Mutating an antibody Fv against a thiamine-binding protein domain

The starting design is an antibody Fv set against a thiamine-binding protein domain-containing protein from Actinomycetota. All structures and effects here are computed predictions, judged at the interface rather than measured.

Target: MSSEKARAEFTIEPFTEGDPGPHVKETISVAKRSGLNVEIGPFGTTVTGEQEKIFELVSNLLKTAMENGASRVSLQVTSI

Starting design: VH: QVQLQESGPGLVAPSQSLSITCTVSGFSLTSYYVNWVRQPPGKGLEWLGMINYGGRTAYNSALKSRLSISKDNSKSQVFLKMNSLHTDDTARYYCARGYYVNLDYWGQGTTLTVSS VL: DIVLTQSPASLSASVGETVTITCRASGNEEGDFAWYQQKQGKSPQLLVYSASKLEDGVPSRFSGSGSGTQYSLKINSLQPEDFGSYYCQHSNLKGITFGGGTKLEIK

Folding the sequences together gives this model.
């Protein structure tokens, strides 16, 4: 089955409510600029779209987060 | 065909508890979030909470102490429980589906009246 | 906690007119934004997600825009089926918040 859609869910540490650092801000900005469907809620951020675009985005998210001082990125990718 | 249908008691006395069941078809509860939203007569929408595909829950902070959401994936059912009812809890109660926070399919809702 | 202020609370318009409904968020927290339509006596329906993307099946006369704290829903060339209530939605780490609604009535 070629669904070719995927969903990435991620959280970025450390996180300070009301004052997120550059690692959080820059990573969410990368996700929003991807053109994919971004949703933000109580369990973190999700991005949904074509599977190959999700793979590319995930690589960029991880790099951006770590380059901006993240200590941990928790990531889950689900085929949909 | 995606469908959600709420079933509840209709009329409940103050201080009692509400139990509403959302029965879903056309999708799996292991792949989607379900949200509960209510709407008092003539008023706007109020989010109550959500349950994710893995069973984790989040609630409206103002109502959190009185709410419980659970589900049974094998029966395709999601449950809302609300304790210590007030007349202000009179509303139409909806369950709604989404991949996360954007609610693409809604049930038709069930009306709860809290009155003596 | 985010508060959403919709303007106007009610609006009268004629078929064929263009209207704009606004939604202002009380804070500039990172979040996701959507619009719902609720026709009288019916359940809400998702119109716009991610601020500007139309849900499948929504007519192109609807458009959403905005970022940060200010968002708008524009309806070009109103049709009889467009009358009803409209709600904005913001979601963030604390959950989902709806605006107070805008009732769109036929003039």
């Amino acid at each position: 089955m070629s669904s070719e859609k995927a969903r990435a869910e991620f959280t970025i540490e450390p996180f300070t409510e009301g004052d997120p650092g550059p690692h959080v801000k820059e990573t969410i900005s990368v996700a929003k600029r991807s053109g994919l469907n971004v949703e933000i809620g109580p369990f973190g951020t999700t991005v949904t779209g074509e599977q190959e675009k999700i793979f590319e985005l995930v690589s960029n998210l991880l790099k951006t987060a770590m380059e901006n001082g993240a200590s941990r990125v928790s990531l889950q990718v689900t085929s949909i | 065909q995606v469908q959600l249908q709420e079933s509840g008691p209709g009329l409940v006395a103050p201080s009692q508890s509400l139990s509403i069941t959302c029965t879903v078809s056309g999708f799996s509860l292991t792949s989607y979030y379900v949200n509960w939203v209510r709407q008092p007569p003539g008023k706007g929408l109020e989010w109550l909470g959500m349950i994710n595909y893995g069973g984790r829950t989040a609630y409206n902070s103002a109502l959190k102490s009185r709410l419980s959401i659970s589900k049974d994936n094998s029966k395709s059912q999601v449950f809302l429980k609300m304790n210590s009812l007030h007349t202000d809890d009179t509303a139409r109660y909806y369950c709604a589906r989404g991949y996360y926070v954007n609610l693409d399919y809604w049930g038709q809702g069930t009306t709860l009246t809290v009155s003596s | 906690d985010i508060v959403l202020t919709q303007s106007p609370a009610s609006l009268s318009a004629s078929v064929g007119e263009t209207v704009t409904i606004t939604c202002r968020a009380s804070g500039n927290e990172e979040g996701d934004f959507a619009w719902y339509q609720q026709k009288q006596g019916k359940s809400p329906q998702l119109l716009v997600y991610s601020a500007s993307k139309l849900e499948d099946g929504v007519p192109s006369r609807f458009s959403g825009s905005g970022s940060g704290t200010q968002y708008s829903l524009k309806i070009n060339s109103l049709q009889p089926e467009d009358f009803g209530s409209y709600y904005c939605q913001h979601s963030n780490l604390k959950g989902i918040t709806f605006g107070g609604g805008t009732k769109l009535e036929i003039k």

Numbering is sequential along each chain, not by an antibody scheme. Heavy Y33, M50 and CDR-H2 gather around the target's P42–F43 loop. Heavy Y100 lies along that loop, and heavy V101 and N102 hydrogen-bond to target E39. The light chain spans the target's helix at I28 and K32, its strand from N37 to I40, and its loop at F15 and E17.

Candidate 1. The heavy V101R + light D32Y + light L93W variant is predicted to bind far less tightly than the starting design. Heavy V101 and light D32 sat against target E39, and light L93 against target F15. The variant has no reliable pose. All three replacements are larger, so crowding is plausible, but none can be singled out.

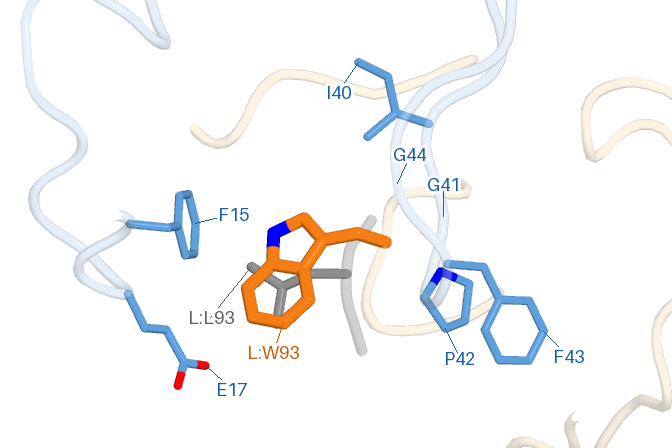
Light L93W near target F15, I40 and P42, with the variant laid onto the earlier pose (old side chain gray, new orange, target blue). Dashes in these pictures mark polar contacts in a single prediction; the text follows the consensus of the predictions, so the two can differ.

Candidate 2. For heavy M50F + heavy N102K + light L93Y, predicted affinity declines sharply. Heavy M50 lay against target P42 and F43, heavy N102 hydrogen-bonded to target E39, and light L93 touched target F15. Lysine might seem to suit a glutamate, but no dependable pose emerges to show such a pairing.

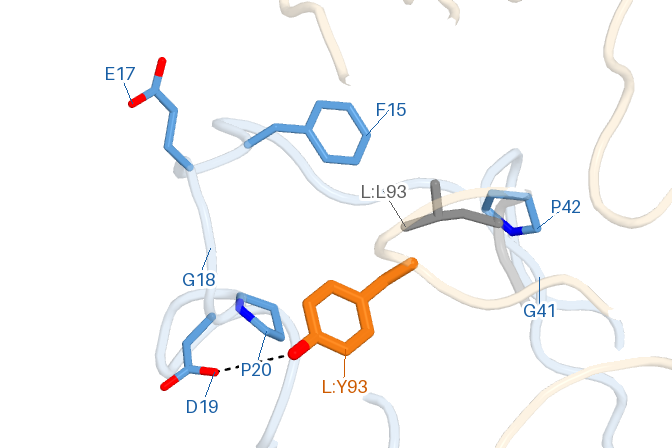
Light L93Y near target F15, E17 and P20.

Candidate 3. When you put heavy Y100L into the binder, computed affinity falls steeply. The tyrosine covered target E39 through G44 and T46, hydrogen-bonding to the backbone of G41, F43 and G44. Leucine has neither ring nor hydroxyl, which likely explains why this mutation alone leaves the pose uncertain.

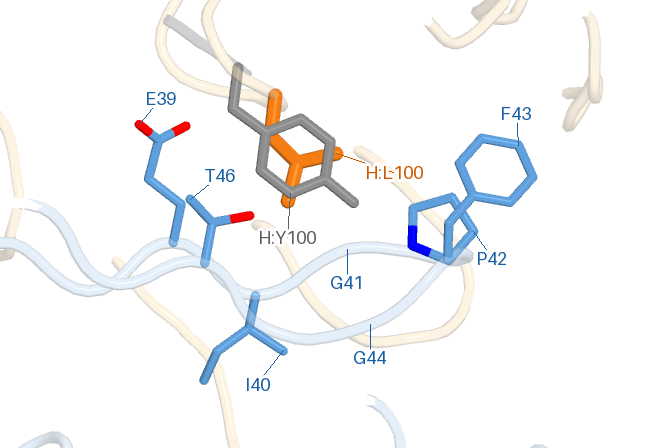
Heavy Y100L beside target E39 through G44 and T46.

Candidate 4. Variant light K94E behaves as an improved binder in the model and becomes the current lead. The lysine's salt bridge to target E17 is gone, but the glutamate rests against E17 and hydrogen-bonds to the target G18 backbone. Light L93 gains target I28, I40 and G44, while heavy Y100 loses packing on target I40 and P42. Better seating of CDR-L3 apparently outweighs the unfavorable charge.

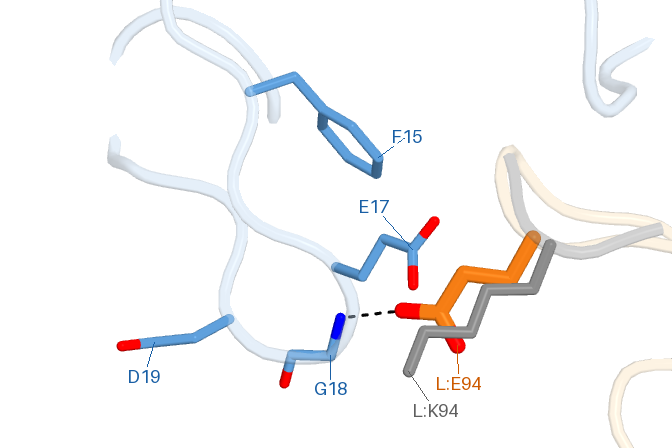
Light K94E by target F15, E17 and G18, with the old binder laid onto the new pose.

Candidate 5. The heavy Y99H + heavy Y100T + light Y49R variant is expected to bind much less tightly than the current lead. Light R49 trades packing on target N37 for a salt bridge to target E39, and heavy H99 remains peripheral. Heavy T100 bonds to target E39 but abandons the G41–G44 loop, probably the main cost. Heavy N102's backbone bond to target E39 and light S50's bond to target N37 also disappear.

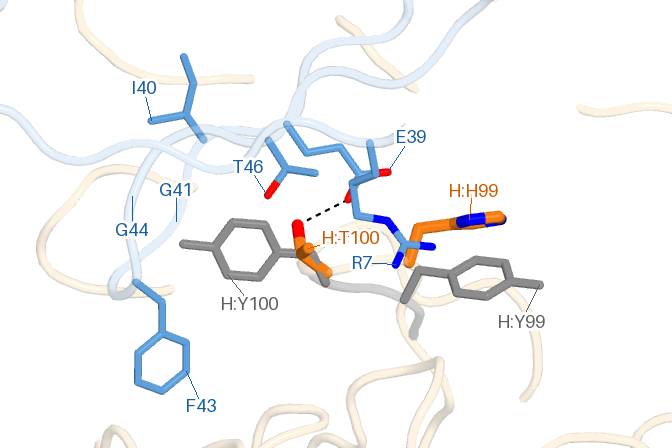
Heavy Y100T and Y99H near target R7, E39, F43 and T46.

Candidate 6. For light S91F, modelled affinity drops heavily. The serine hydrogen-bonded to the target I40 backbone, and the variant finds no convincing pose. Phenylalanine cannot make that side-chain bond and is probably too bulky here.

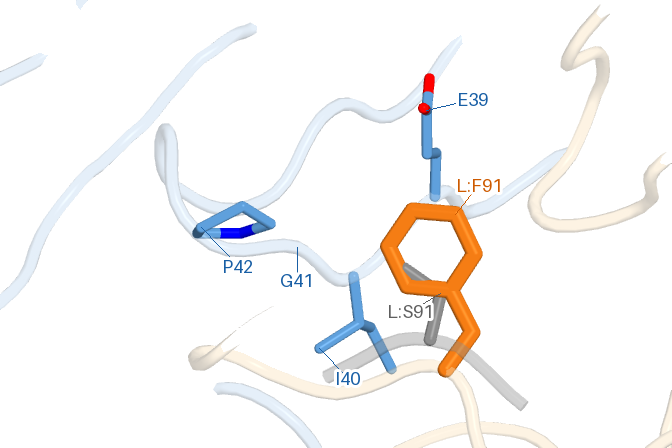
Light S91F beside target E39, I40 and G41.

Candidate 7. With light S50Q in the binder, predicted affinity holds. Serine bonded to target N37 and the V38 backbone. Glutamine keeps the V38 bond, reaches the target L36 backbone and leans on N37 and V38. The exchange looks even, and the current lead stays.

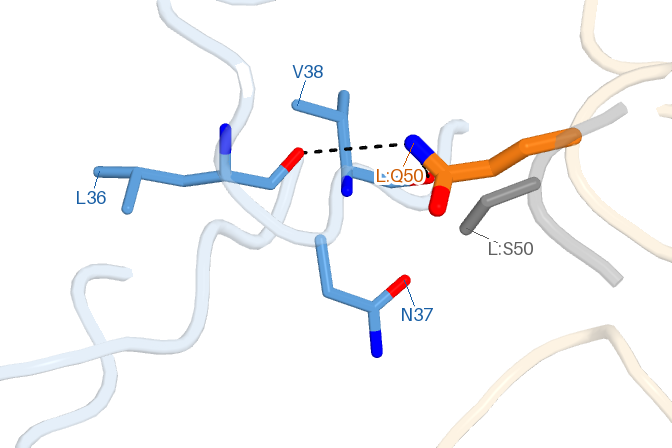
Light S50Q along target L36, N37 and V38.

Candidate 8. Variant heavy Y99R is modelled as a stronger binder and is carried forward. Tyrosine grazed target R7 and E39, and arginine only brushes E39. Elsewhere, light E94 gains packing on target F15. Longer-range attraction to E39 may help, but the contacts do not clearly explain the gain.

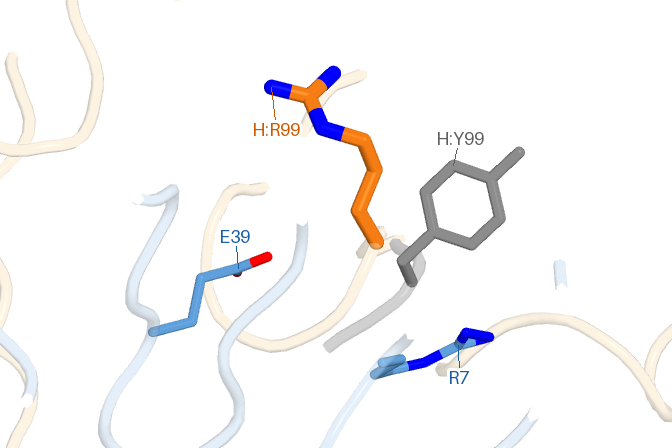
Heavy Y99R near target R7 and E39.

Candidate 9. The heavy Y33L + heavy Y100F + light S91F variant is predicted to bind far more weakly than the current lead. It removes heavy Y33's ring from target F43 and the hydroxyls of heavy Y100 and light S91 from the target backbone, and no pose is trustworthy. Light S91F was already damaging alone, so this says little about phenylalanine at heavy 100.

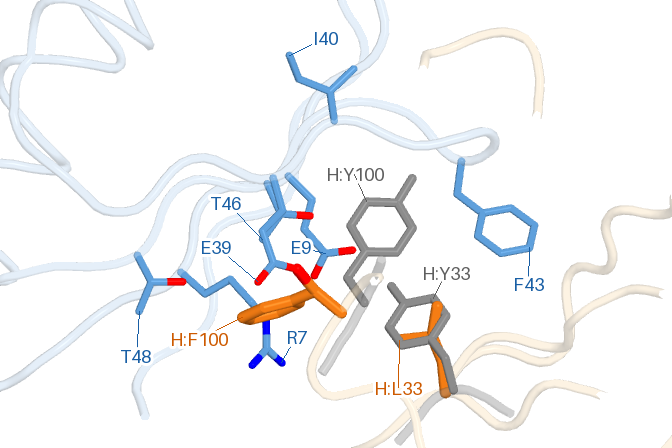
Heavy Y100F and Y33L near target E9, E39, F43 and T46.

Candidate 10. For heavy R56V + light S50F + light L93F, computed affinity declines. Heavy V56 still meets target F43, and light F93 adds target V24 to the leucine's contacts. Light F50 lies on target K32 and V38, leaving the bond to target N37 to light K53. Light D32 slips off target I40, and light E94 loses target F15 and G18. The added nonpolar contact seems not to repay these losses.

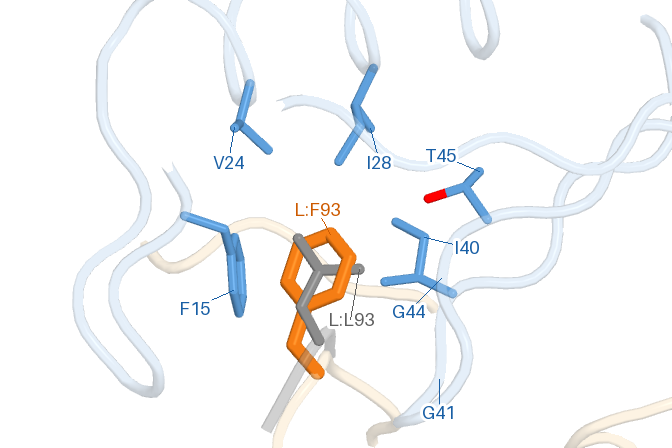
Light L93F among target F15, V24, I28 and I40.

Candidate 11. When you put light E29D + E30V + G95Q into the binder, predicted affinity rises, making this the current lead. Light E30 by now only skimmed target K32, whereas valine settles on target K25 and I28. Light 29 still has no steady contact, and light 95 still only grazes target P42. Light D32's packing on target I40 and light S50's bond to target N37 are lost. Valine's nonpolar fit to the helix is the likeliest benefit, though it is not tested alone.

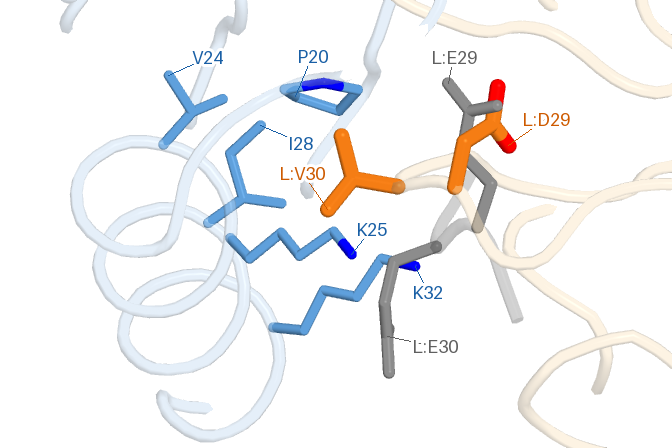
Light E30V and E29D near target K25, I28 and K32.

Candidate 12. Variant light N92Q comes out as a weaker binder in the prediction. Both amides lightly touch target I40 through P42, and glutamine also brushes F15. Heavy W47 and light I96 gain target P42, but light E94 loses its bond to target G18. The longer side chain may displace CDR-L3.

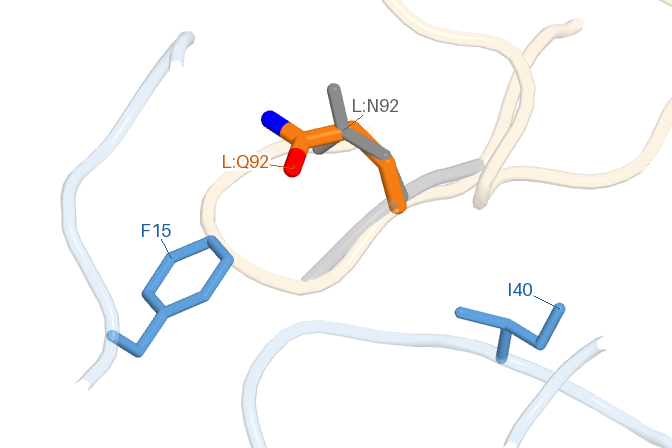
Light N92Q near target F15 and I40.

Candidate 13. The light D32N variant is expected to bind about as tightly as the current lead, which stays. Aspartate was in faint contact with target K32, V38 and I40. Asparagine hydrogen-bonds to the V38 backbone, and heavy Y53 bonds to target Q76, yet these additions bring no clear gain.

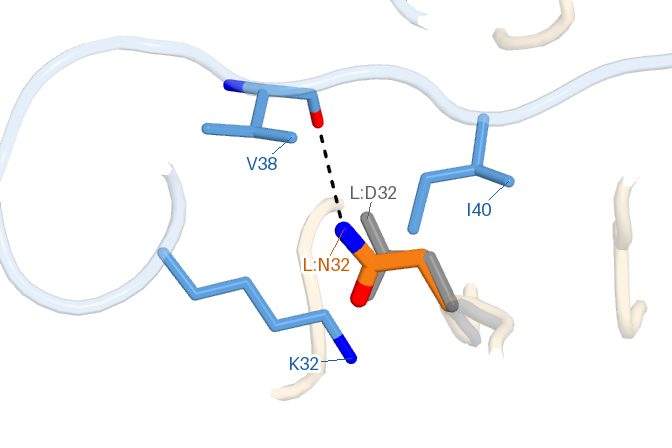
Light D32N near target K32, V38 and I40.

Candidate 14. For heavy N52D + Y53F + Y100I, modelled affinity declines sharply. Heavy D52 stays on target F43. Heavy F53 loses the hydrogen bond to target E9, which forms a salt bridge with heavy R56 instead. Heavy I100 keeps target E39 and T46 but releases the G41–G44 loop, again the probable main loss.

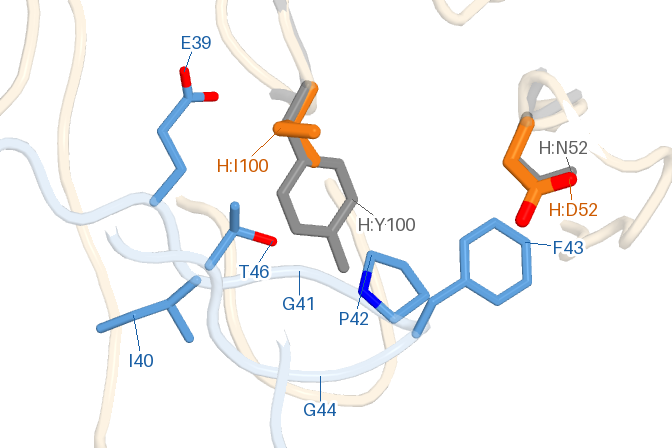
Heavy Y100I and N52D around target E39, F43, G44 and T46.

Candidate 15. With heavy Y53H in place, computed affinity holds, and the current lead is unchanged. Histidine scarcely reaches target E9, so the tyrosine's hydrogen bond there appears dispensable.

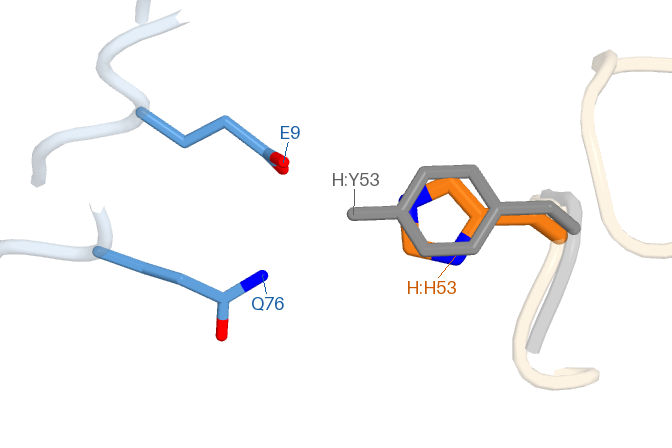
Heavy Y53H near target E9 and Q76.

Candidate 16. Variant heavy Y53H + light D32N + light Q95G is modelled as equivalent to the current lead and is not kept. Heavy H53 loses steady contact, light N32 again bonds to the target V38 backbone, and light G95 grazes target P42 as glutamine did. Light Y49, S50 and K53 gain contacts around target G35 and N37, while light L93 loses target I28 and light E94 loses target F15. Since the other two mutations were neutral alone, light Q95 probably contributes little.

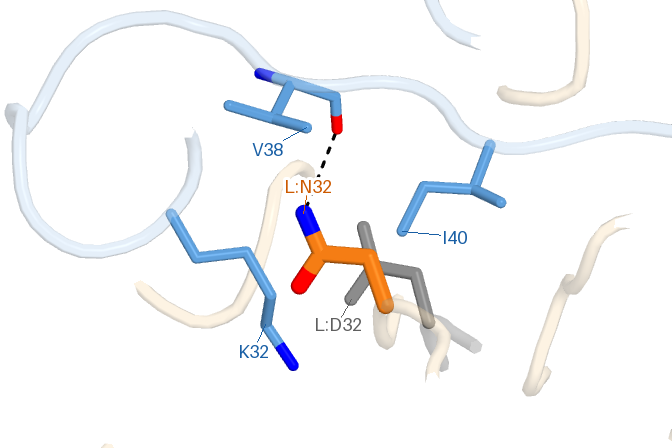
Light D32N beside target K32, V38 and I40.

The best design is candidate 11, carrying heavy Y99R and light E29D + E30V + K94E + G95Q. It is predicted to bind far better than the start, with a confidently modelled interface.

Final design: VH: QVQLQESGPGLVAPSQSLSITCTVSGFSLTSYYVNWVRQPPGKGLEWLGMINYGGRTAYNSALKSRLSISKDNSKSQVFLKMNSLHTDDTARYYCARGRYVNLDYWGQGTTLTVSS VL: DIVLTQSPASLSASVGETVTITCRASGNDVGDFAWYQQKQGKSPQLLVYSASKLEDGVPSRFSGSGSGTQYSLKINSLQPEDFGSYYCQHSNLEQITFGGGTKLEIK

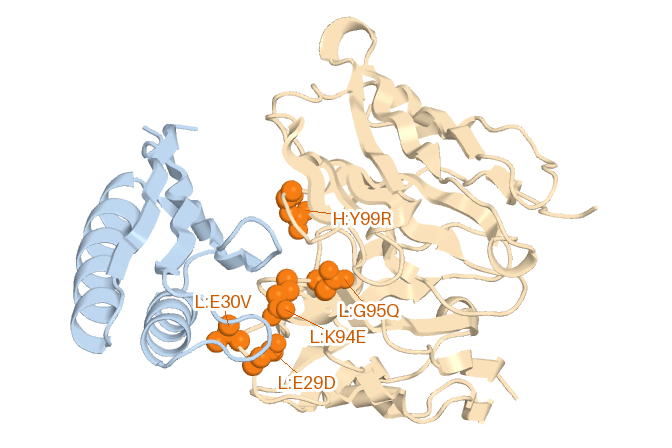
The whole final complex, with the target pale blue, the binder pale orange and the changed side chains as orange spheres.

The predictions favor a binder built around target E39 through G44. That means tyrosine at heavy 100 to pack along the loop and bond its backbone, and a small polar serine at light 91 for target I40. Heavy V101 and N102 hold target E39, while heavy Y33, M50 and CDR-H2 enclose target F43.

At the edges, the predictions favor arginine at heavy 99, glutamate at light 94 reaching the target G18 backbone, and probably a compact nonpolar side chain at light 30 against the helix. Light L93 suits the patch of target F15, I28 and I40. Light 50 accepts serine or glutamine, light 32 aspartate or asparagine, and heavy 53 tyrosine or histidine.

The changes to avoid are replacing heavy Y100, putting a bulky ring at light 91 and lengthening light N92. Aromatics at light 93 also fare poorly, though they appear only in combinations. An extra salt bridge or hydrogen bond does not by itself predict tighter binding to this target.